# Exploring a minibinder for a CYTH domain-containing protein

The target is a CYTH domain-containing protein from unclassified Gemmatimonadota, possibly a single domain of it.

Target sequence: MKSPSQESADELELKARVDDPAALETAIVEAGGELMFRGEMIDRRYDRKGKLERHDQVLRLRVFRPDTGAAPFGVLGWKGPVSVRDGYKHREEHETQVAQPEAARIILERLGYEVVLRIDRKIAEYRVAGAMVRIEWYPAMDVLVEIEGEPEAIEGAVRATGLSRDRFLPVALPHFVRAYEERTGQTARLAL

Starting minibinder, 64 residues: MSDDRENDSPELKAALRRLRRVLEEKGVSESLIRWYILSGRAFAKEEGTDPEEAIEEFKDLNKL

Modelled complex:
Amino acid sequence: MKSPSQESADELELKARVDDPAALETAIVEAGGELMFRGEMIDRRYDRKGKLERHDQVLRLRVFRPDTGAAPFGVLGWKGPVSVRDGYKHREEHETQVAQPEAARIILERLGYEVVLRIDRKIAEYRVAGAMVRIEWYPAMDVLVEIEGEPEAIEGAVRATGLSRDRFLPVALPHFVRAYEERTGQTARLAL
Amino acid sequence: MSDDRENDSPELKAALRRLRRVLEEKGVSESLIRWYILSGRAFAKEEGTDPEEAIEEFKDLNKL
């Protein structure tokens, strides 16, 4: 993951639908990608009576459960309101790793925060071409790949995937959910 | 590559040229301009709507 000390909006991301995840993983490894994590990644966004949403803020506890059986860990994150600086979108962001994610969850709940968004993923995350590439499996939705990094690194990582650049969109998960539901006629399920 | 651009509609090419000019006037680095142009092109193709409208929506989403 990119250093949390970078507060400028120089971190970019793209997402694409993946038709063949096994072929994608093979392409990434053959391009020199290094596997950084495989396991579950469980997102819970918290809010208190809609207050954070009204102020364009996000509070998230993300829990990682390695497939190796190693102890889970969490990342507690906050994102501030979107602003425009030097011609591009920017949000102040802070993250910290938490060794006891269950305790963090309890603390938030005791302070009156409630879960307002649940996303349960199985992931495989790679470092390739200086970017992070994450393959994401959902309970019932298309498989996605997310690429995060600086502009040149992102473009290099896209090439490493072998997928068309036109497949990669700077849009959020809801876009892919709508596309899945329109294409299949099925309701997506993002959480267990 | 010029064959990719030659396959884009005249309307999309024009919208992307206008986007590039906006980014250049803001002083955005060439690598970030390239990212915006490639991403805006992908976005417009995915939307399938009028290219100028799609690029304007893309700009709004990115606060440009």

The site on the target combines nonpolar residues, including L12, L14, P151, I154 and P170, with the aromatic Y88 and the charged K89, R165 and D166. The binder meets it mainly through its third helix. All structures and binding changes here are computed predictions, not laboratory observations. Each step edits the current lead, the best binder so far, and is compared with it.

## L to E at position 61

What does an acid do in the fourth helix? It ranks worse and is set aside. The binder's L61 only grazes the target's K89. Glutamate could in principle attract that lysine, but the variant has no reliable placement, so contacts cannot explain the result.

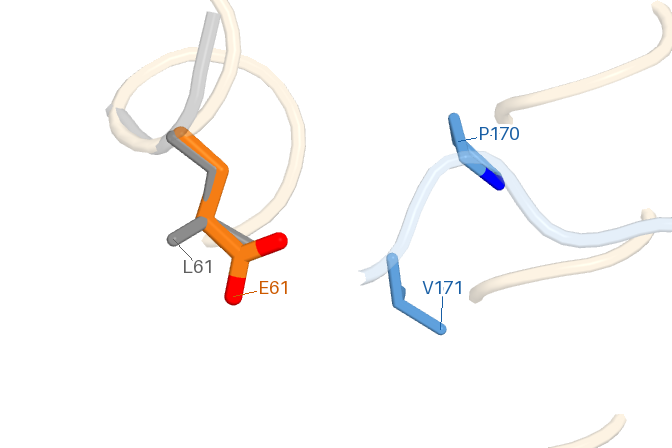
L to E at position 61, overlaid on the earlier pose, with the old side chain gray, the new one orange and target residues P170 and V171 blue. Only one of the repeated predictions is pictured each time, with dashes for its possible hydrogen bonds; the text follows the consensus of the predictions, so the two can differ.

## S to Q at position 39

How does a longer polar side chain fare in the third helix? It is predicted to diminish binding, so the lead stands. The binder's S39 hydrogen-bonds to the target's R165 and rests against P170. Glutamine may be too long for that space, though its placement is uncertain.

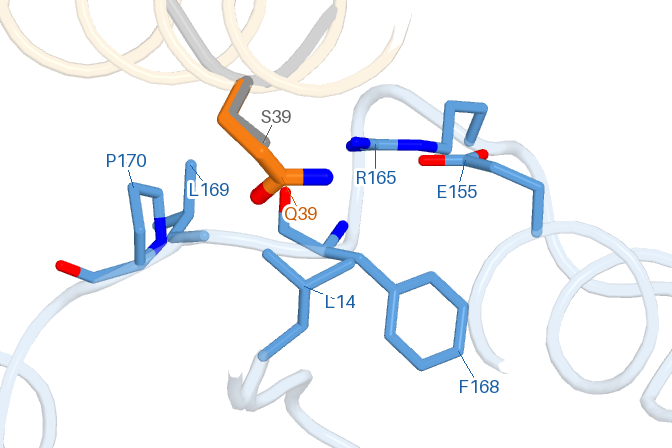
S to Q at position 39, overlaid on the earlier pose near target residues R165 and P170.

## L to E at position 61 and K to R at position 63

What if the glutamate comes with an arginine in the terminal loop? The pair ranks better and becomes the current lead. The binder's E61 still only brushes the target's K89, while R63 lies against target V84 instead of V82 and K89. Since glutamate alone ranks worse, arginine appears to make the difference, perhaps through its longer reach.

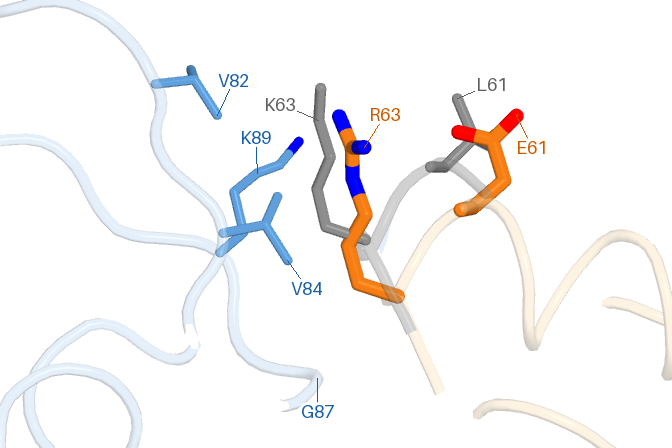
L to E at position 61 and K to R at position 63, with target residues V82, V84 and K89.

## D to Y at position 3 and L to Q at position 38

What follows from editing the first and third helices together? Affinity is expected to fall sharply, and neither edit is kept. In the lead, D3 sits against the target's like-charged D166, and L38 against the target's R165. The variant cannot be placed confidently. Losing leucine's packing may outweigh any relief of repulsion, but the edits are not separated.

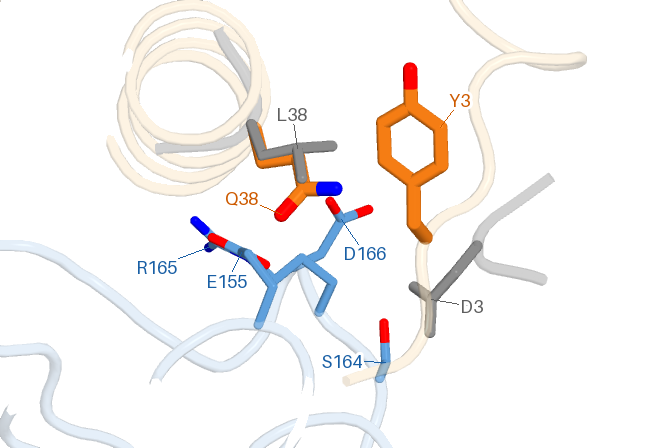
D to Y at position 3 and L to Q at position 38, overlaid on the earlier pose near target residues R165 and D166.

## W to F at position 35

How does a smaller aromatic ring do in the third helix? It is predicted to boost binding and is carried forward. The binder's W35 touches target L12, L14, P151, I154 and P170. F35 keeps L12, L14 and I154 and adds a backbone hydrogen bond to target R165. The smaller ring may let the helix settle more comfortably on this nonpolar patch.

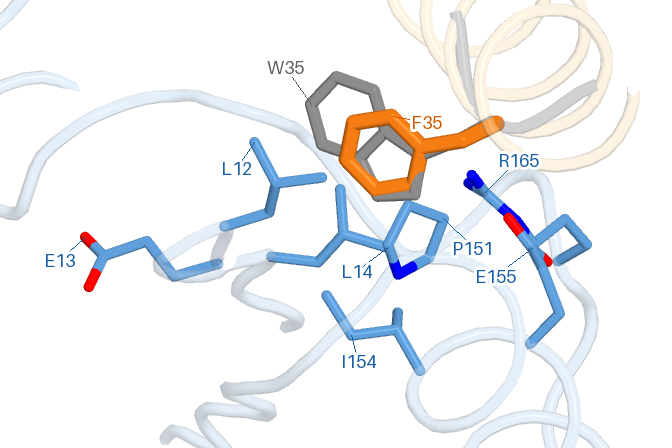
W to F at position 35, with target residues L12, L14, I154 and R165.

## M to N at position 1 and F to W at position 35

What happens when tryptophan accompanies a polar first residue? The design ranks worse, leaving the lead unchanged. The binder's M1 has no stable contact, and N1 merely skims target S164. W35 regains target P151 and P170 but loses the backbone hydrogen bond to R165, suggesting that broader contact need not mean better fit.

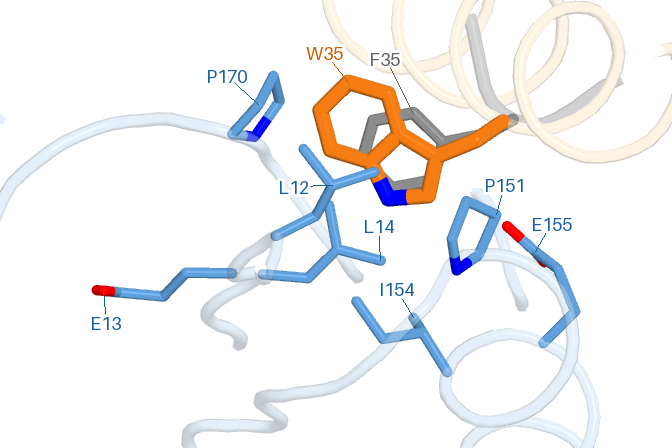
F to W at position 35, with target residues L12, L14, P151 and P170.

## F to W at position 35 and E to S at position 46

And tryptophan with a serine farther along the same helix? This pair is expected to reduce affinity and is dropped. W35 again lacks the bond to target R165. The binder's E46 touches target L169 and hydrogen-bonds to H175, whereas the shorter S46 reaches only L169. Binder R34 also approaches the like-charged target R159. Any of these could contribute.

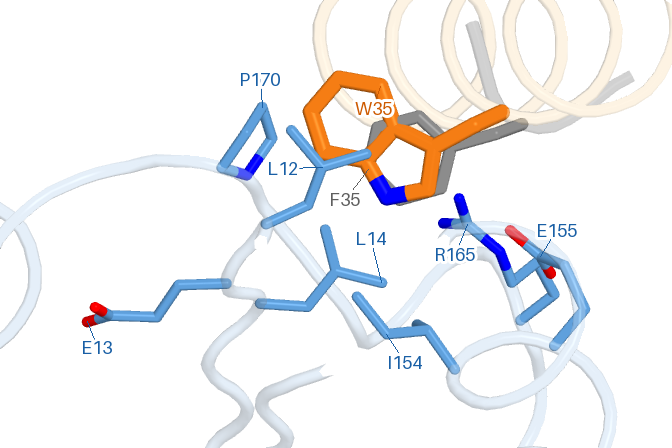
F to W at position 35, with target residues I154, R165 and P170.

## S to T at position 39 and A to N at position 42

What comes of enlarging two small residues in the third helix? The variant ranks far worse, and the lead stays. Binder S39 bonds to target R165, and binder A42 nestles against target D166. Added bulk may crowd this close approach, but there is no dependable pose, and neither edit is tested alone.

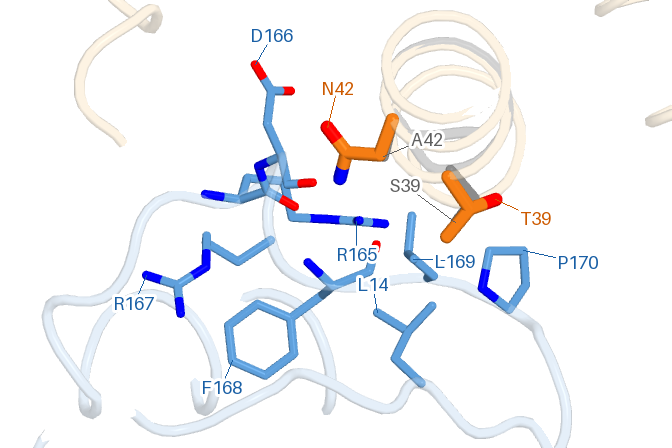
S to T at position 39 and A to N at position 42, overlaid on the earlier pose near target residues R165, D166 and P170.

## E to P at position 6

Does proline in the first helix matter? It is predicted to diminish binding and is not retained. Neither residue makes steady contact with the target. Elsewhere, binder L38 gains contact with target E155, while binder R41 loses its salt bridge to target D166. Proline often disturbs helices, so it may act indirectly by shifting the fold.

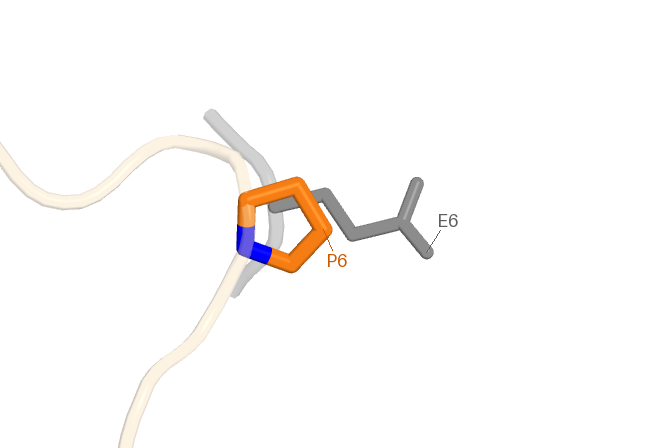
E to P at position 6, with no target residue close enough to draw.

## F to W at position 35 and R to V at position 63

How does tryptophan fare alongside valine in the terminal loop? The combination ranks worse and is discarded. W35 touches target P170 but gives up the bond to R165. The lead's R63 now spans target V84 and K89, whereas the shorter V63 meets only K89. Binder R34 again nears target R159, possibly adding repulsion.

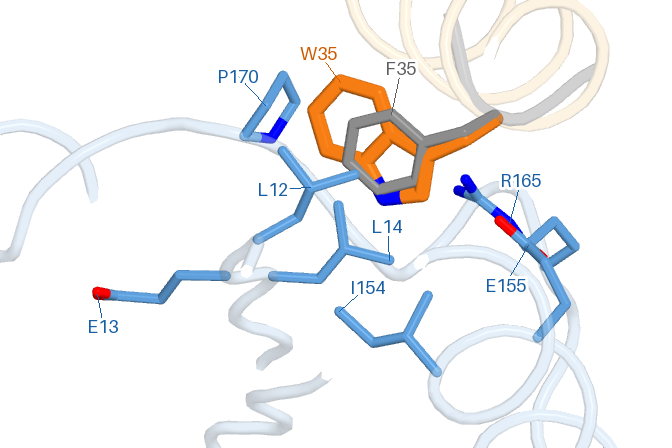
F to W at position 35, with target residues L12, L14, R165 and P170.

## L to Y at position 32 and A to K at position 42

What do tyrosine and lysine bring to the third helix? They are expected to reduce affinity greatly, so the lead holds. Its L32 lies against target Y88 and P151, and its A42 against target D166. Lysine might attract that aspartate, but either larger side chain could crowd the interface. Without a trustworthy pose, the cause stays open.

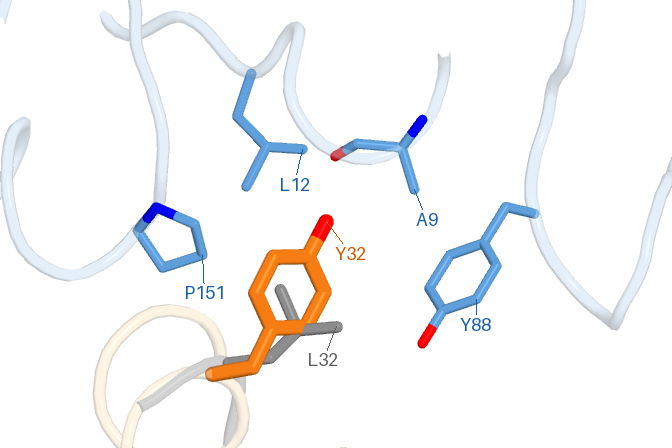
L to Y at position 32, overlaid on the earlier pose near target residues L12, Y88 and P151.

## Y to F at position 36 and L to M at position 64

What results from removing a hydroxyl and changing the last residue? The design ranks far better and takes over as the current lead. Before, binder Y36 only grazes target L12 and Y88, and binder L64 has no lasting contact. Now F36 and M64 both rest on Y88. Binder K26 also gains contact with target G87, and binder N62 forms a backbone-to-backbone hydrogen bond with target K89. A nonpolar ring and flexible methionine plausibly suit Y88's aromatic surface, though neither edit can take sole credit.

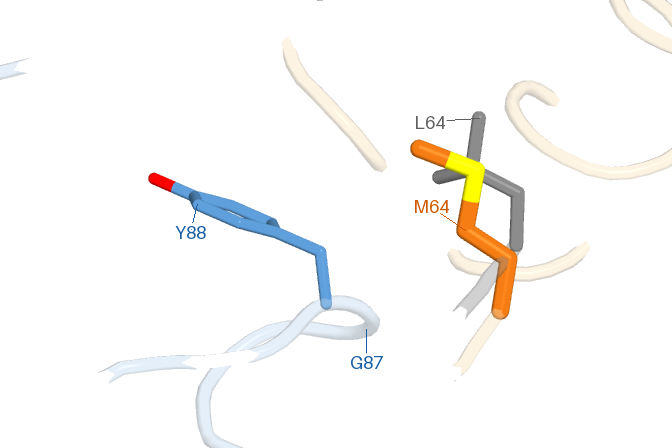
L to M at position 64, with target residues G87 and Y88.

## F to W at position 35 and R to K at position 63

What if these two positions return to their starting residues? Predicted binding drops steeply, and both edits are rejected. The lead's F35 covers the nonpolar patch and bonds through the backbone to target R165, while its R63 meets target V84 and K89. The variant's placement is unreliable, but the outcome agrees with earlier steps at both positions.

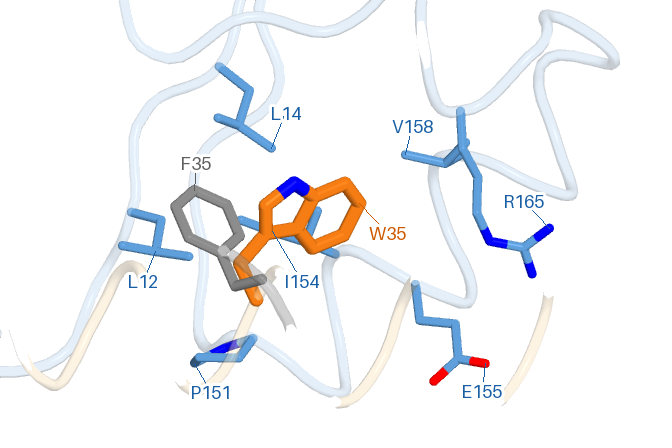
F to W at position 35, with target residues L12, L14, P151 and I154.

## F to V at position 35 and K to R at position 45

How do valine and arginine fare together in the third helix? They rank far worse and are not kept. Valine may be too small to replace F35 against target L12, L14, P151 and I154. Binder K45 forms a salt bridge with target D166, and arginine preserves the charge but changes its geometry. No convincing pose emerges to distinguish these effects.

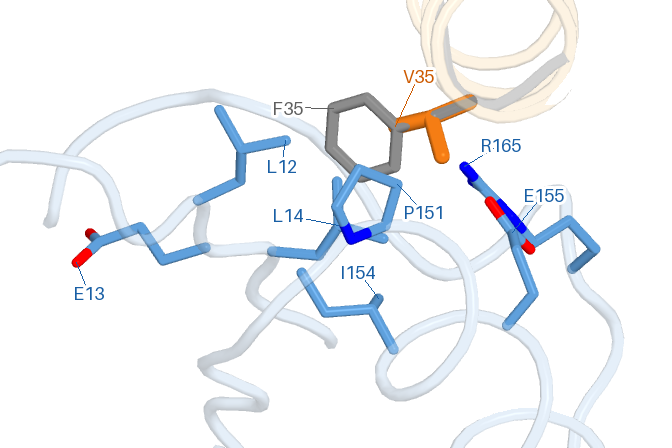
F to V at position 35, overlaid on the earlier pose near target residues L12, L14 and I154.

## K to L at position 26 and L to M at position 32

What about leucine in the second helix with methionine in the third? Together they are predicted to diminish binding substantially, so the lead remains. Its K26 touches target G87, and its L32 touches target Y88 and P151. Either edit might unsettle this region, but the variant's contacts are too uncertain to tell.

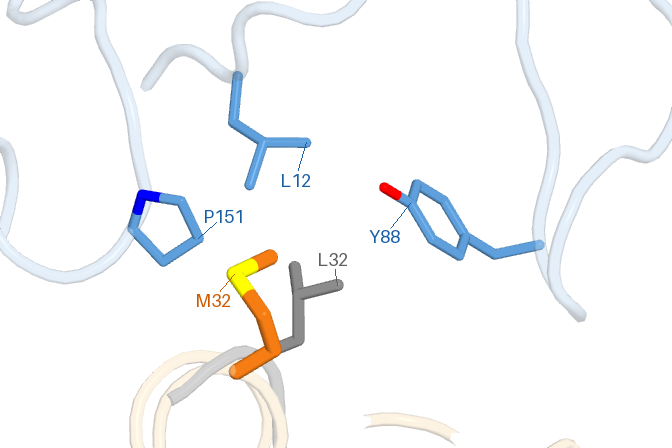
L to M at position 32, overlaid on the earlier pose near target residues L12, Y88 and P151.

## The final design and what the target wants

The best design ranks far better than the start and has a confidently predicted interface. It carries W to F at position 35, Y to F at position 36, L to E at position 61, K to R at position 63 and L to M at position 64.

Final sequence: MSDDRENDSPELKAALRRLRRVLEEKGVSESLIRFFILSGRAFAKEEGTDPEEAIEEFKDENRM

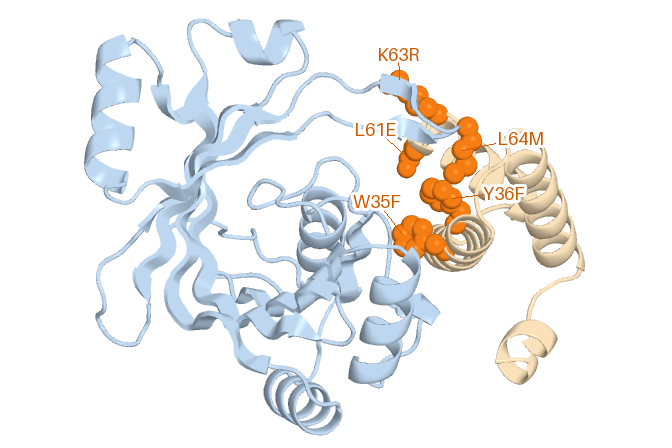
The final complex, with the target pale blue, the binder pale orange and side chains that differ from the start as orange spheres.

The predictions favor nonpolar side chains of well-matched size: phenylalanine at binder position 35 for the target's L12, L14, P151 and I154, and binder L32, F36 and M64 around target Y88. They also favor keeping binder S39 and A42 small beside target R165 and D166.

Around this core, the favored design keeps positive R41 and K45 paired with target D166, and E46 hydrogen-bonded to target H175. Its long R63 reaches target V84 and K89, while its E61 and N62 make backbone hydrogen bonds with K89.

The predictions disfavor tryptophan at position 35, glutamine at 39, proline at 6 and glutamate at 61 on its own. Valine at 35, glutamine at 38, larger residues at 42 and replacements for L32 also look risky, although that evidence comes only from paired edits.